Engineer: The target is the small ribosomal subunit protein uS10 from Halobacteriales, possibly one domain of it: MPFVTKLSFESGDREVLDRVVNDIKERAAHKGVQLKGPHPHPATEVSAPQYKRLQPGDGFEPWKFSVYTRDIEIHDHDQFAREVAGDEYPESIHVEANVEQRSGVGT

The starting minibinder has 83 residues: SLSLPEKAKILASIVLELAAGGADPEELIKEALEIIESKRDPNRARIRYEELKRKPPEEAAKIIWELFAKLVGPKGPPPPFLQ

This is the structural model for those sequences.
Amino acid sequence: MPFVTKLSFESGDREVLDRVVNDIKERAAHKGVQLKGPHPHPATEVSAPQYKRLQPGDGFEPWKFSVYTRDIEIHDHDQFAREVAGDEYPESIHVEANVEQRSGVGT
Amino acid sequence: SLSLPEKAKILASIVLELAAGGADPEELIKEALEIIESKRDPNRARIRYEELKRKPPEEAAKIIWELFAKLVGPKGPPPPFLQ
């Protein structure tokens, strides 16, 4: 039965994020696993402006950072998908996994 | 599930309210740690909760933001209310 595991990786650390997803892609290629992506998303800018305890113009800038996202799909390989979803990643990497079974014929 | 930008916005609000002396500092700390720790390490979340609820709310807010900034990346800027 065909299925797809979709994983979304987020981080403020672009270098670590790309290293993580590229390693997964290389592991998939080595095992002959069908993997799509990594698909990048436009960076999301986040700003945390200073409030009344830290007055604007006190020499502190708002805390700004970019969030980067990479999406991958692992097709028809439950064991590899479970390994990737269950791996430990650096603390700066946030991972979401969703498994979809492709419907094609009624049971 | 919350994206990292959504987590940052919520955490910034919680941290500022906690530092300003919000009405329920223990609940604010609990909510912040659930966002930071997620389901990865519930024991660490519980231990941090017990430690932080004993601190002045302003100090707890500073520590919470520092924990989140570290999770964003090793080059994160300082907390917006550091001083």

Where does it sit?

Analyst: Its first and fourth helices and a trailing loop meet target strands bearing Glu10, Phe65, Val67 and His94, and loops bearing Gly12, Asp13, Tyr51, Trp63 and Glu91. All structures and binding outcomes here are predictions, with no measured affinities behind them.

Engineer: Binder Leu71, in the fourth helix, rests against target Glu91. What does Leu71Pro do?

Analyst: It is predicted to weaken binding, so the starting design remains the incumbent. The variant has no reliable pose. Proline lacks a backbone NH and probably distorts the helix.

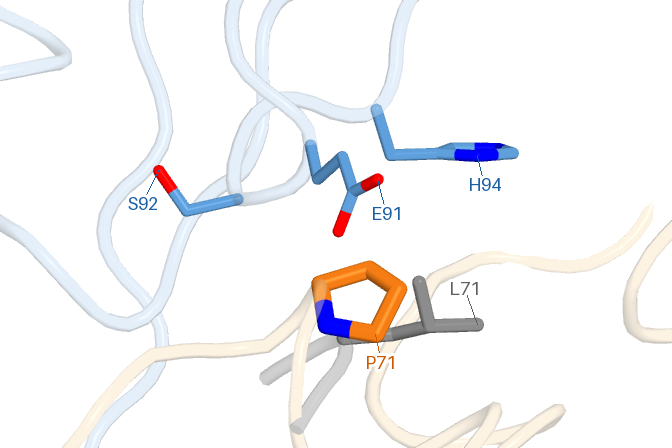
Leu71Pro near target Glu91, Ser92 and His94, with the old side chain gray, the new one orange and target residues blue. Only one of the repeated predictions is pictured each time, with dashes for its possible hydrogen bonds; the text counts only contacts that most of the models share.

Engineer: And Lys7Thr, in the first helix, where the lysine grazes target His94?

Analyst: Predicted binding holds level, and the swap is set aside. Threonine makes no lasting contact, while binder Arg40 gains contact with target Glu91, including a backbone hydrogen bond. The lysine seems dispensable.

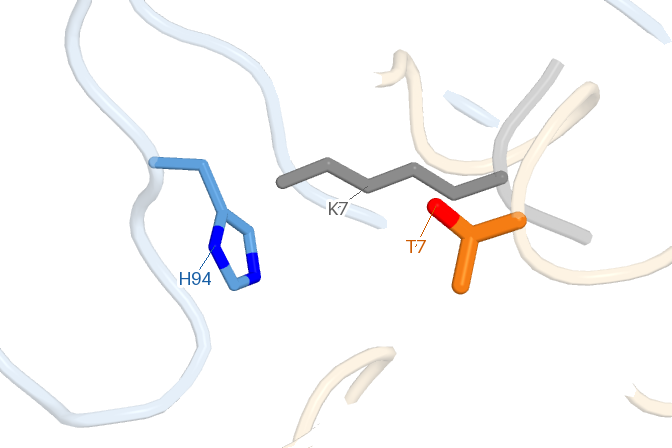
Lys7Thr beside target His94.

Engineer: Binder Leu4, in the first helix, touches target Ser11, Val67 and His94, and its backbone hydrogen-bonds to Glu10. What about Leu4His?

Analyst: The prediction is weaker binding, so leucine stays. No dependable pose emerges. A flat, polar ring may fit poorly against Val67.

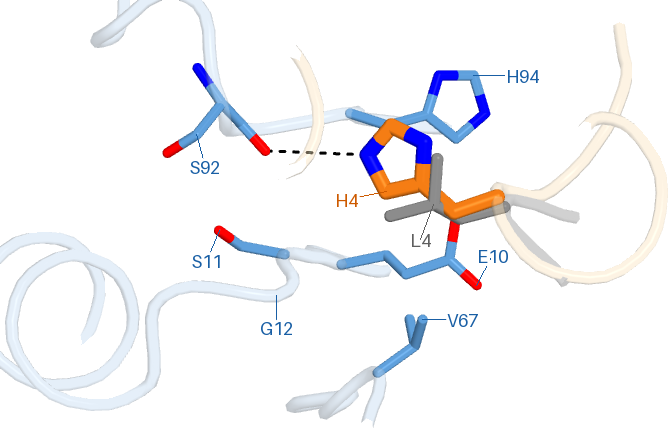
Leu4His among target Glu10, Ser11, Val67 and His94.

Engineer: How does Leu4Lys fare, replacing the same leucine by Ser11, Val67 and His94?

Analyst: It is also predicted to weaken binding and is dropped. Its placement is again uncertain. Despite the acidic Glu10 nearby, this spot appears to prefer a nonpolar side chain.

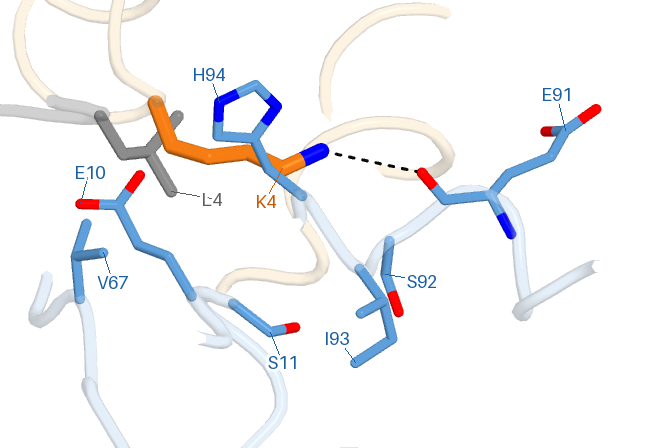
Leu4Lys near target Glu10, Ser11, Val67 and His94.

Engineer: Binder Val72, in the fourth helix, lies against target Trp63 and Phe65, with a backbone-to-backbone hydrogen bond to Gly12. What happens with Val72His?

Analyst: Modelled binding weakens, and valine stays. The complex cannot be placed with confidence. Histidine may be too large or too polar to sit by those rings while the backbones meet.

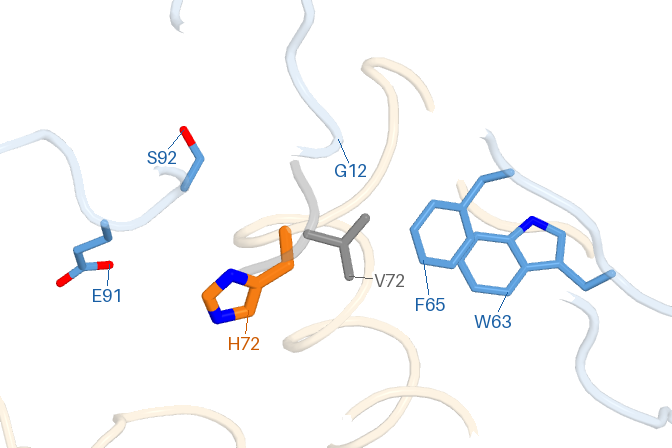
Val72His near target Gly12, Trp63 and Phe65.

Engineer: Next is Ala12Leu. That alanine, in the binder's first helix, just brushes target Ala48.

Analyst: This swap is predicted to strengthen binding, and the variant becomes the incumbent. Leucine reaches target Trp63, and covering that ring plausibly outweighs the lost contact between binder Phe81 and target Leu54.

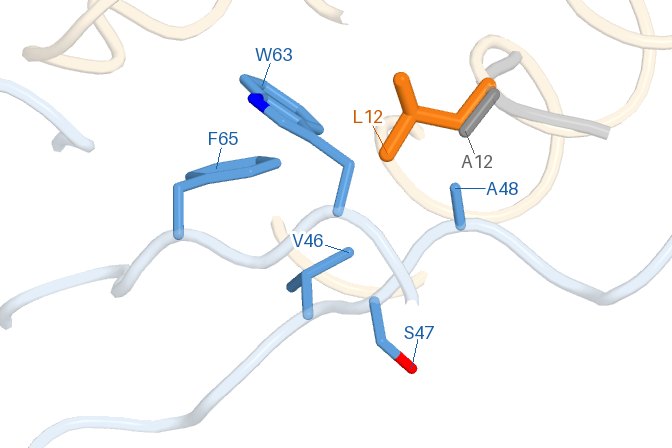
Ala12Leu near target Ala48, Trp63 and Phe65, with the old binder laid onto the new pose.

Engineer: In this incumbent, binder Pro74 sits in the trailing loop against target Trp63 and Phe65. What of Pro74Ile?

Analyst: It is predicted to strengthen binding greatly and is carried forward with Leu12. Isoleucine touches the same rings, while backbone hydrogen bonds from binder Gly73 to target Asp13 and binder Pro77 to target Trp63 disappear. Those contacts don't explain the gain, though a branched side chain on a freer backbone may fit more snugly.

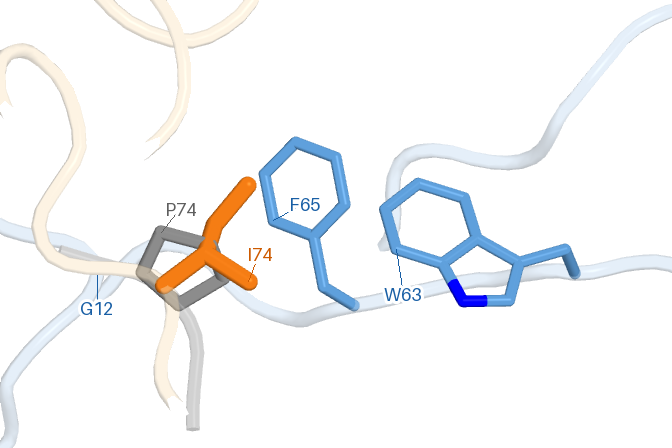
Pro74Ile beside target Gly12, Trp63 and Phe65.

Engineer: Binder Lys70, in the fourth helix, skims target Glu91 and Ser92. Does Lys70Arg matter?

Analyst: Computed binding is essentially unchanged, so lysine stays. Arginine leans on Glu91, but keeps the same charge and shows no salt bridge, which may be why it adds little.

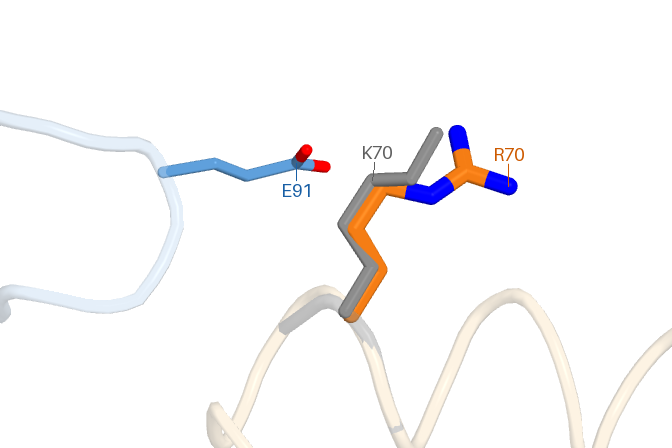
Lys70Arg beside target Glu91.

Engineer: What about Ser3Asp, just before the binder's first helix, where serine makes slight contact with target Glu10?

Analyst: The predictions show little difference, and the swap isn't kept. Aspartate puts a like charge near Glu10, but surrounding water may soften the repulsion.

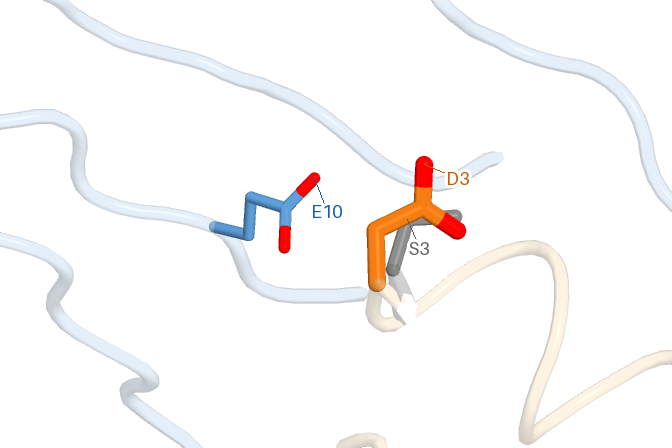
Ser3Asp beside target Glu10.

Engineer: Binder Leu71 now lies against target His94 and hydrogen-bonds to it through the backbone. How does Leu71Phe compare?

Analyst: Binding is predicted to strengthen, and Phe71 joins Leu12 and Ile74 in the incumbent. Both interactions with His94 persist. The broader ring probably covers the histidine better, while still suiting a helix as proline would not.

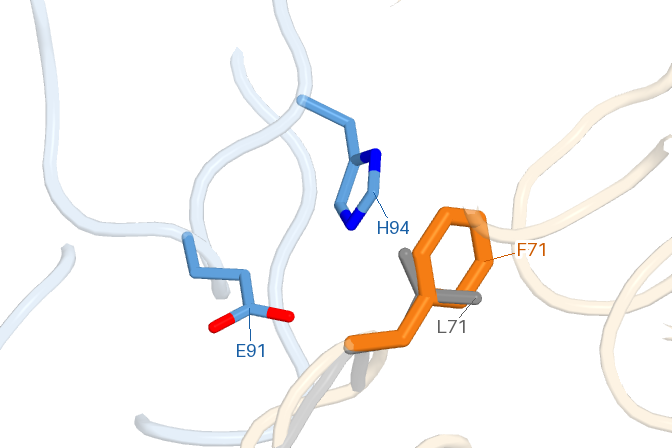
Leu71Phe near target Glu91 and His94.

Engineer: Binder Leu16, in the first helix, meets target Pro49 and Tyr51. What follows from Leu16Asp?

Analyst: Predicted binding hardly moves, and leucine remains. Aspartate only brushes target Pro49 and Lys52. Losing Tyr51 costs little, which suggests that this nonpolar contact is peripheral.

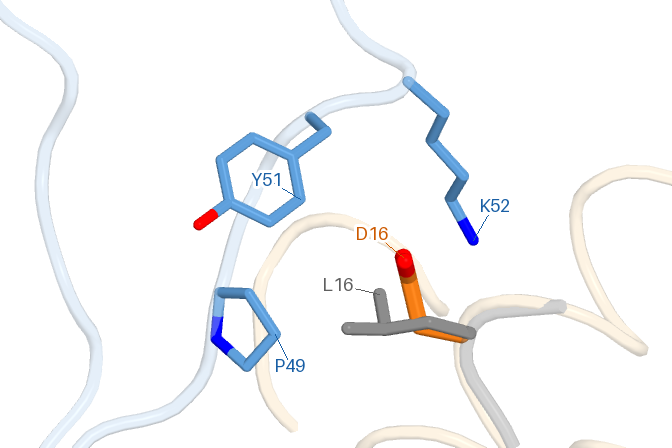
Leu16Asp near target Pro49, Tyr51 and Lys52.

Engineer: And Lys75Asn? That lysine, in the binder's trailing loop, forms a salt bridge with target Asp13.

Analyst: It is predicted to leave binding much as it is, so the incumbent stands. Asparagine hydrogen-bonds to Asp13 instead. A neutral polar partner apparently serves as well as a charged one.

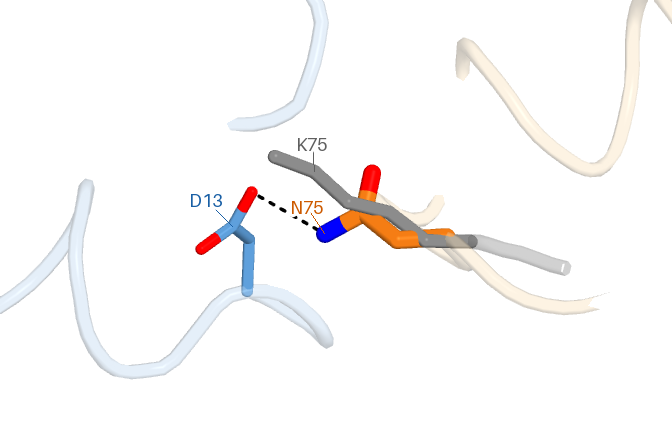
Lys75Asn beside target Asp13.

Engineer: Binder Val72 currently touches target Phe65 and keeps its backbone bond to Gly12. What does Val72Gln do?

Analyst: It is predicted to weaken binding sharply and is discarded. Glutamine retains the Gly12 bond but loses Phe65. Binder Phe68 also leaves Phe65, binder Leu4 leaves target His94, and binder Phe71 loses its hydrogen bond to His94.

New contacts pair binder Trp65 with target Phe65, binder Phe71 with target Glu91, and binder Glu58 with target Lys52 in a salt bridge, but they don't appear to compensate. As with histidine, a larger, polar side chain seems to unsettle a close fit.

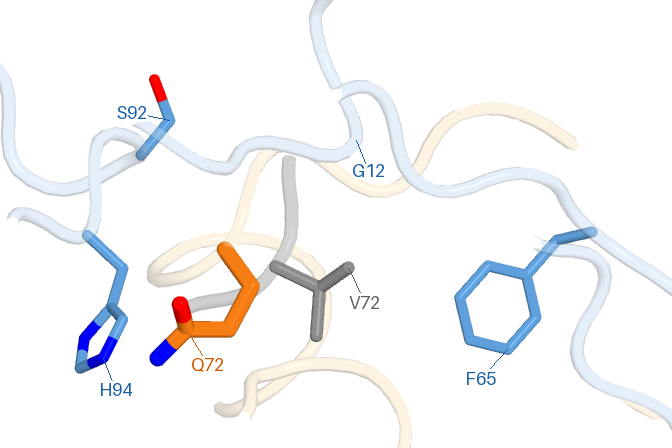
Val72Gln among target Gly12, Phe65, Ser92 and His94.

Engineer: Binder Pro5, early in the first helix, contacts target Thr44 and Val67. How about Pro5Gln?

Analyst: No real change in binding is predicted, and proline stays. Glutamine keeps only Thr44, while binder Lys9 settles against target Val46 and binder Pro80 against target Trp63. Those gains may offset the loss of Val67.

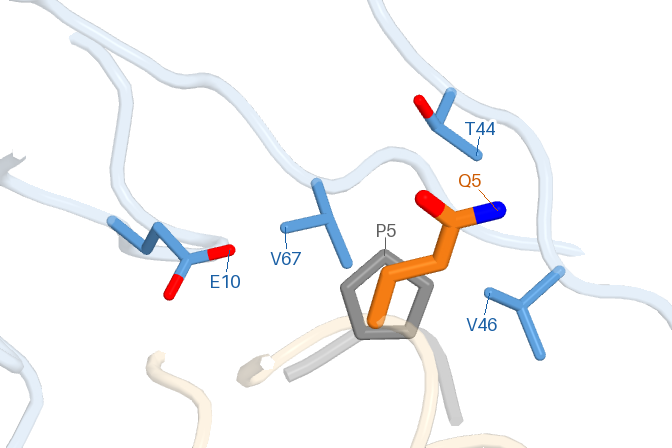
Pro5Gln near target Thr44, Val46 and Val67.

Engineer: In the incumbent, that first-helix Lys9 only grazes target Val46. What comes of Lys9Leu?

Analyst: Modelled binding stays about even, so the swap is passed over. Leucine does rest on Val46, a reasonable nonpolar pairing, but perhaps one too exposed to matter.

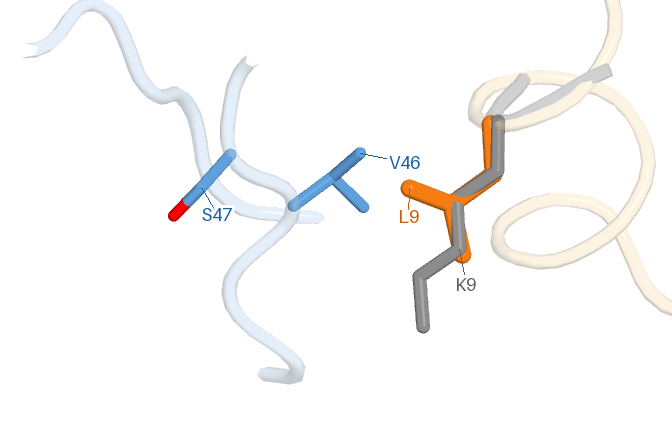
Lys9Leu beside target Val46 and Ser47.

Engineer: Binder Arg40, in the second helix, lightly touches target Tyr89 and Glu91. And Arg40Lys?

Analyst: The predicted effect is negligible, and arginine remains. Lysine just reaches Glu91. Exchanging like charges at such a marginal contact probably alters little.

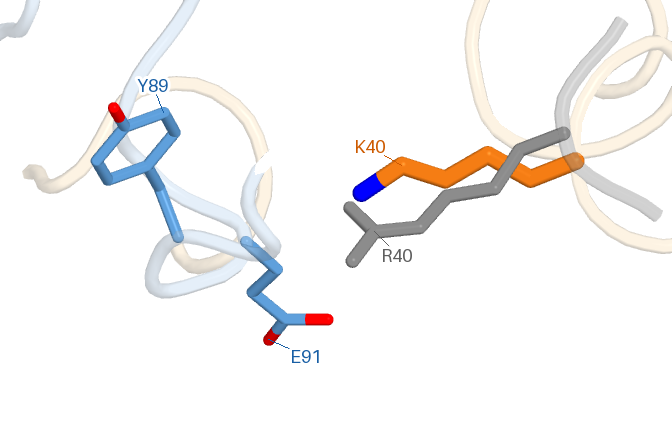
Arg40Lys near target Tyr89 and Glu91.

Engineer: Binder Phe71 lies against target His94, with its backbone hydrogen bond. What does Phe71Ala do?

Analyst: Predicted binding weakens substantially, so phenylalanine stays. Alanine keeps the hydrogen bond, but its side chain touches target Glu91 instead of His94, and binder Phe68 and Val72 both lose target Phe65. Binder Ala8 gains target Val46, and binder Pro77 and Pro80 gain target Trp63, seemingly without making up the loss. With phenylalanine ahead of leucine and alanine far behind phenylalanine, bulk here likely helps seat the helix.

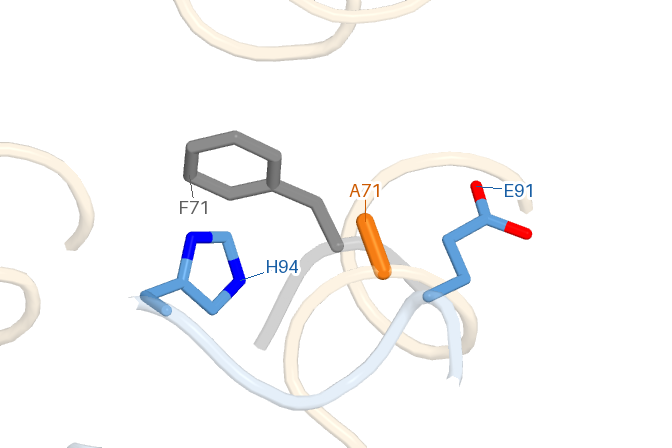
Phe71Ala near target Glu91 and His94.

Engineer: Which design comes out best overall?

Analyst: The one combining Ala12Leu, Pro74Ile and Leu71Phe. It is predicted to bind far more strongly than the start, with a confidently modelled interface. Its sequence is: SLSLPEKAKILLSIVLELAAGGADPEELIKEALEIIESKRDPNRARIRYEELKRKPPEEAAKIIWELFAKFVGIKGPPPPFLQ

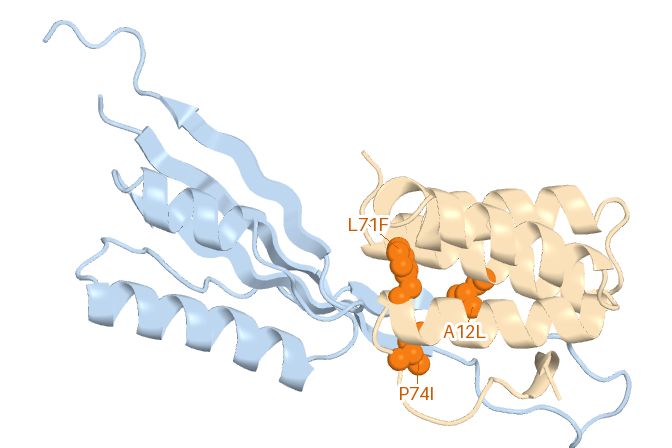
The whole final complex, with the target pale blue, the binder pale orange and side chains that differ from the start as orange spheres.

Engineer: So what does this target want from a binder?

Analyst: The predictions favor nonpolar cover over target Trp63 and Phe65: leucine at binder position 12, isoleucine at 74 and a compact valine at 72, whose backbone bonds to target Gly12. Binder Ala8, Trp65 and Phe68 also line that patch, though no variant tests them. Around target His94, the predictions favor a large aromatic side chain at binder position 71 and leucine at 4, which also reaches target Val67.

Binder positions 3, 5, 7, 9, 16, 40, 70 and 75 each tolerate the swap tried, with no clear predicted gain. The things to avoid are polar or charged replacements at 4 and 72, and proline or a very small side chain at 71. Keeping a backbone hydrogen bond at 71 or 72 does not preserve predicted binding once the side chain's fit is lost.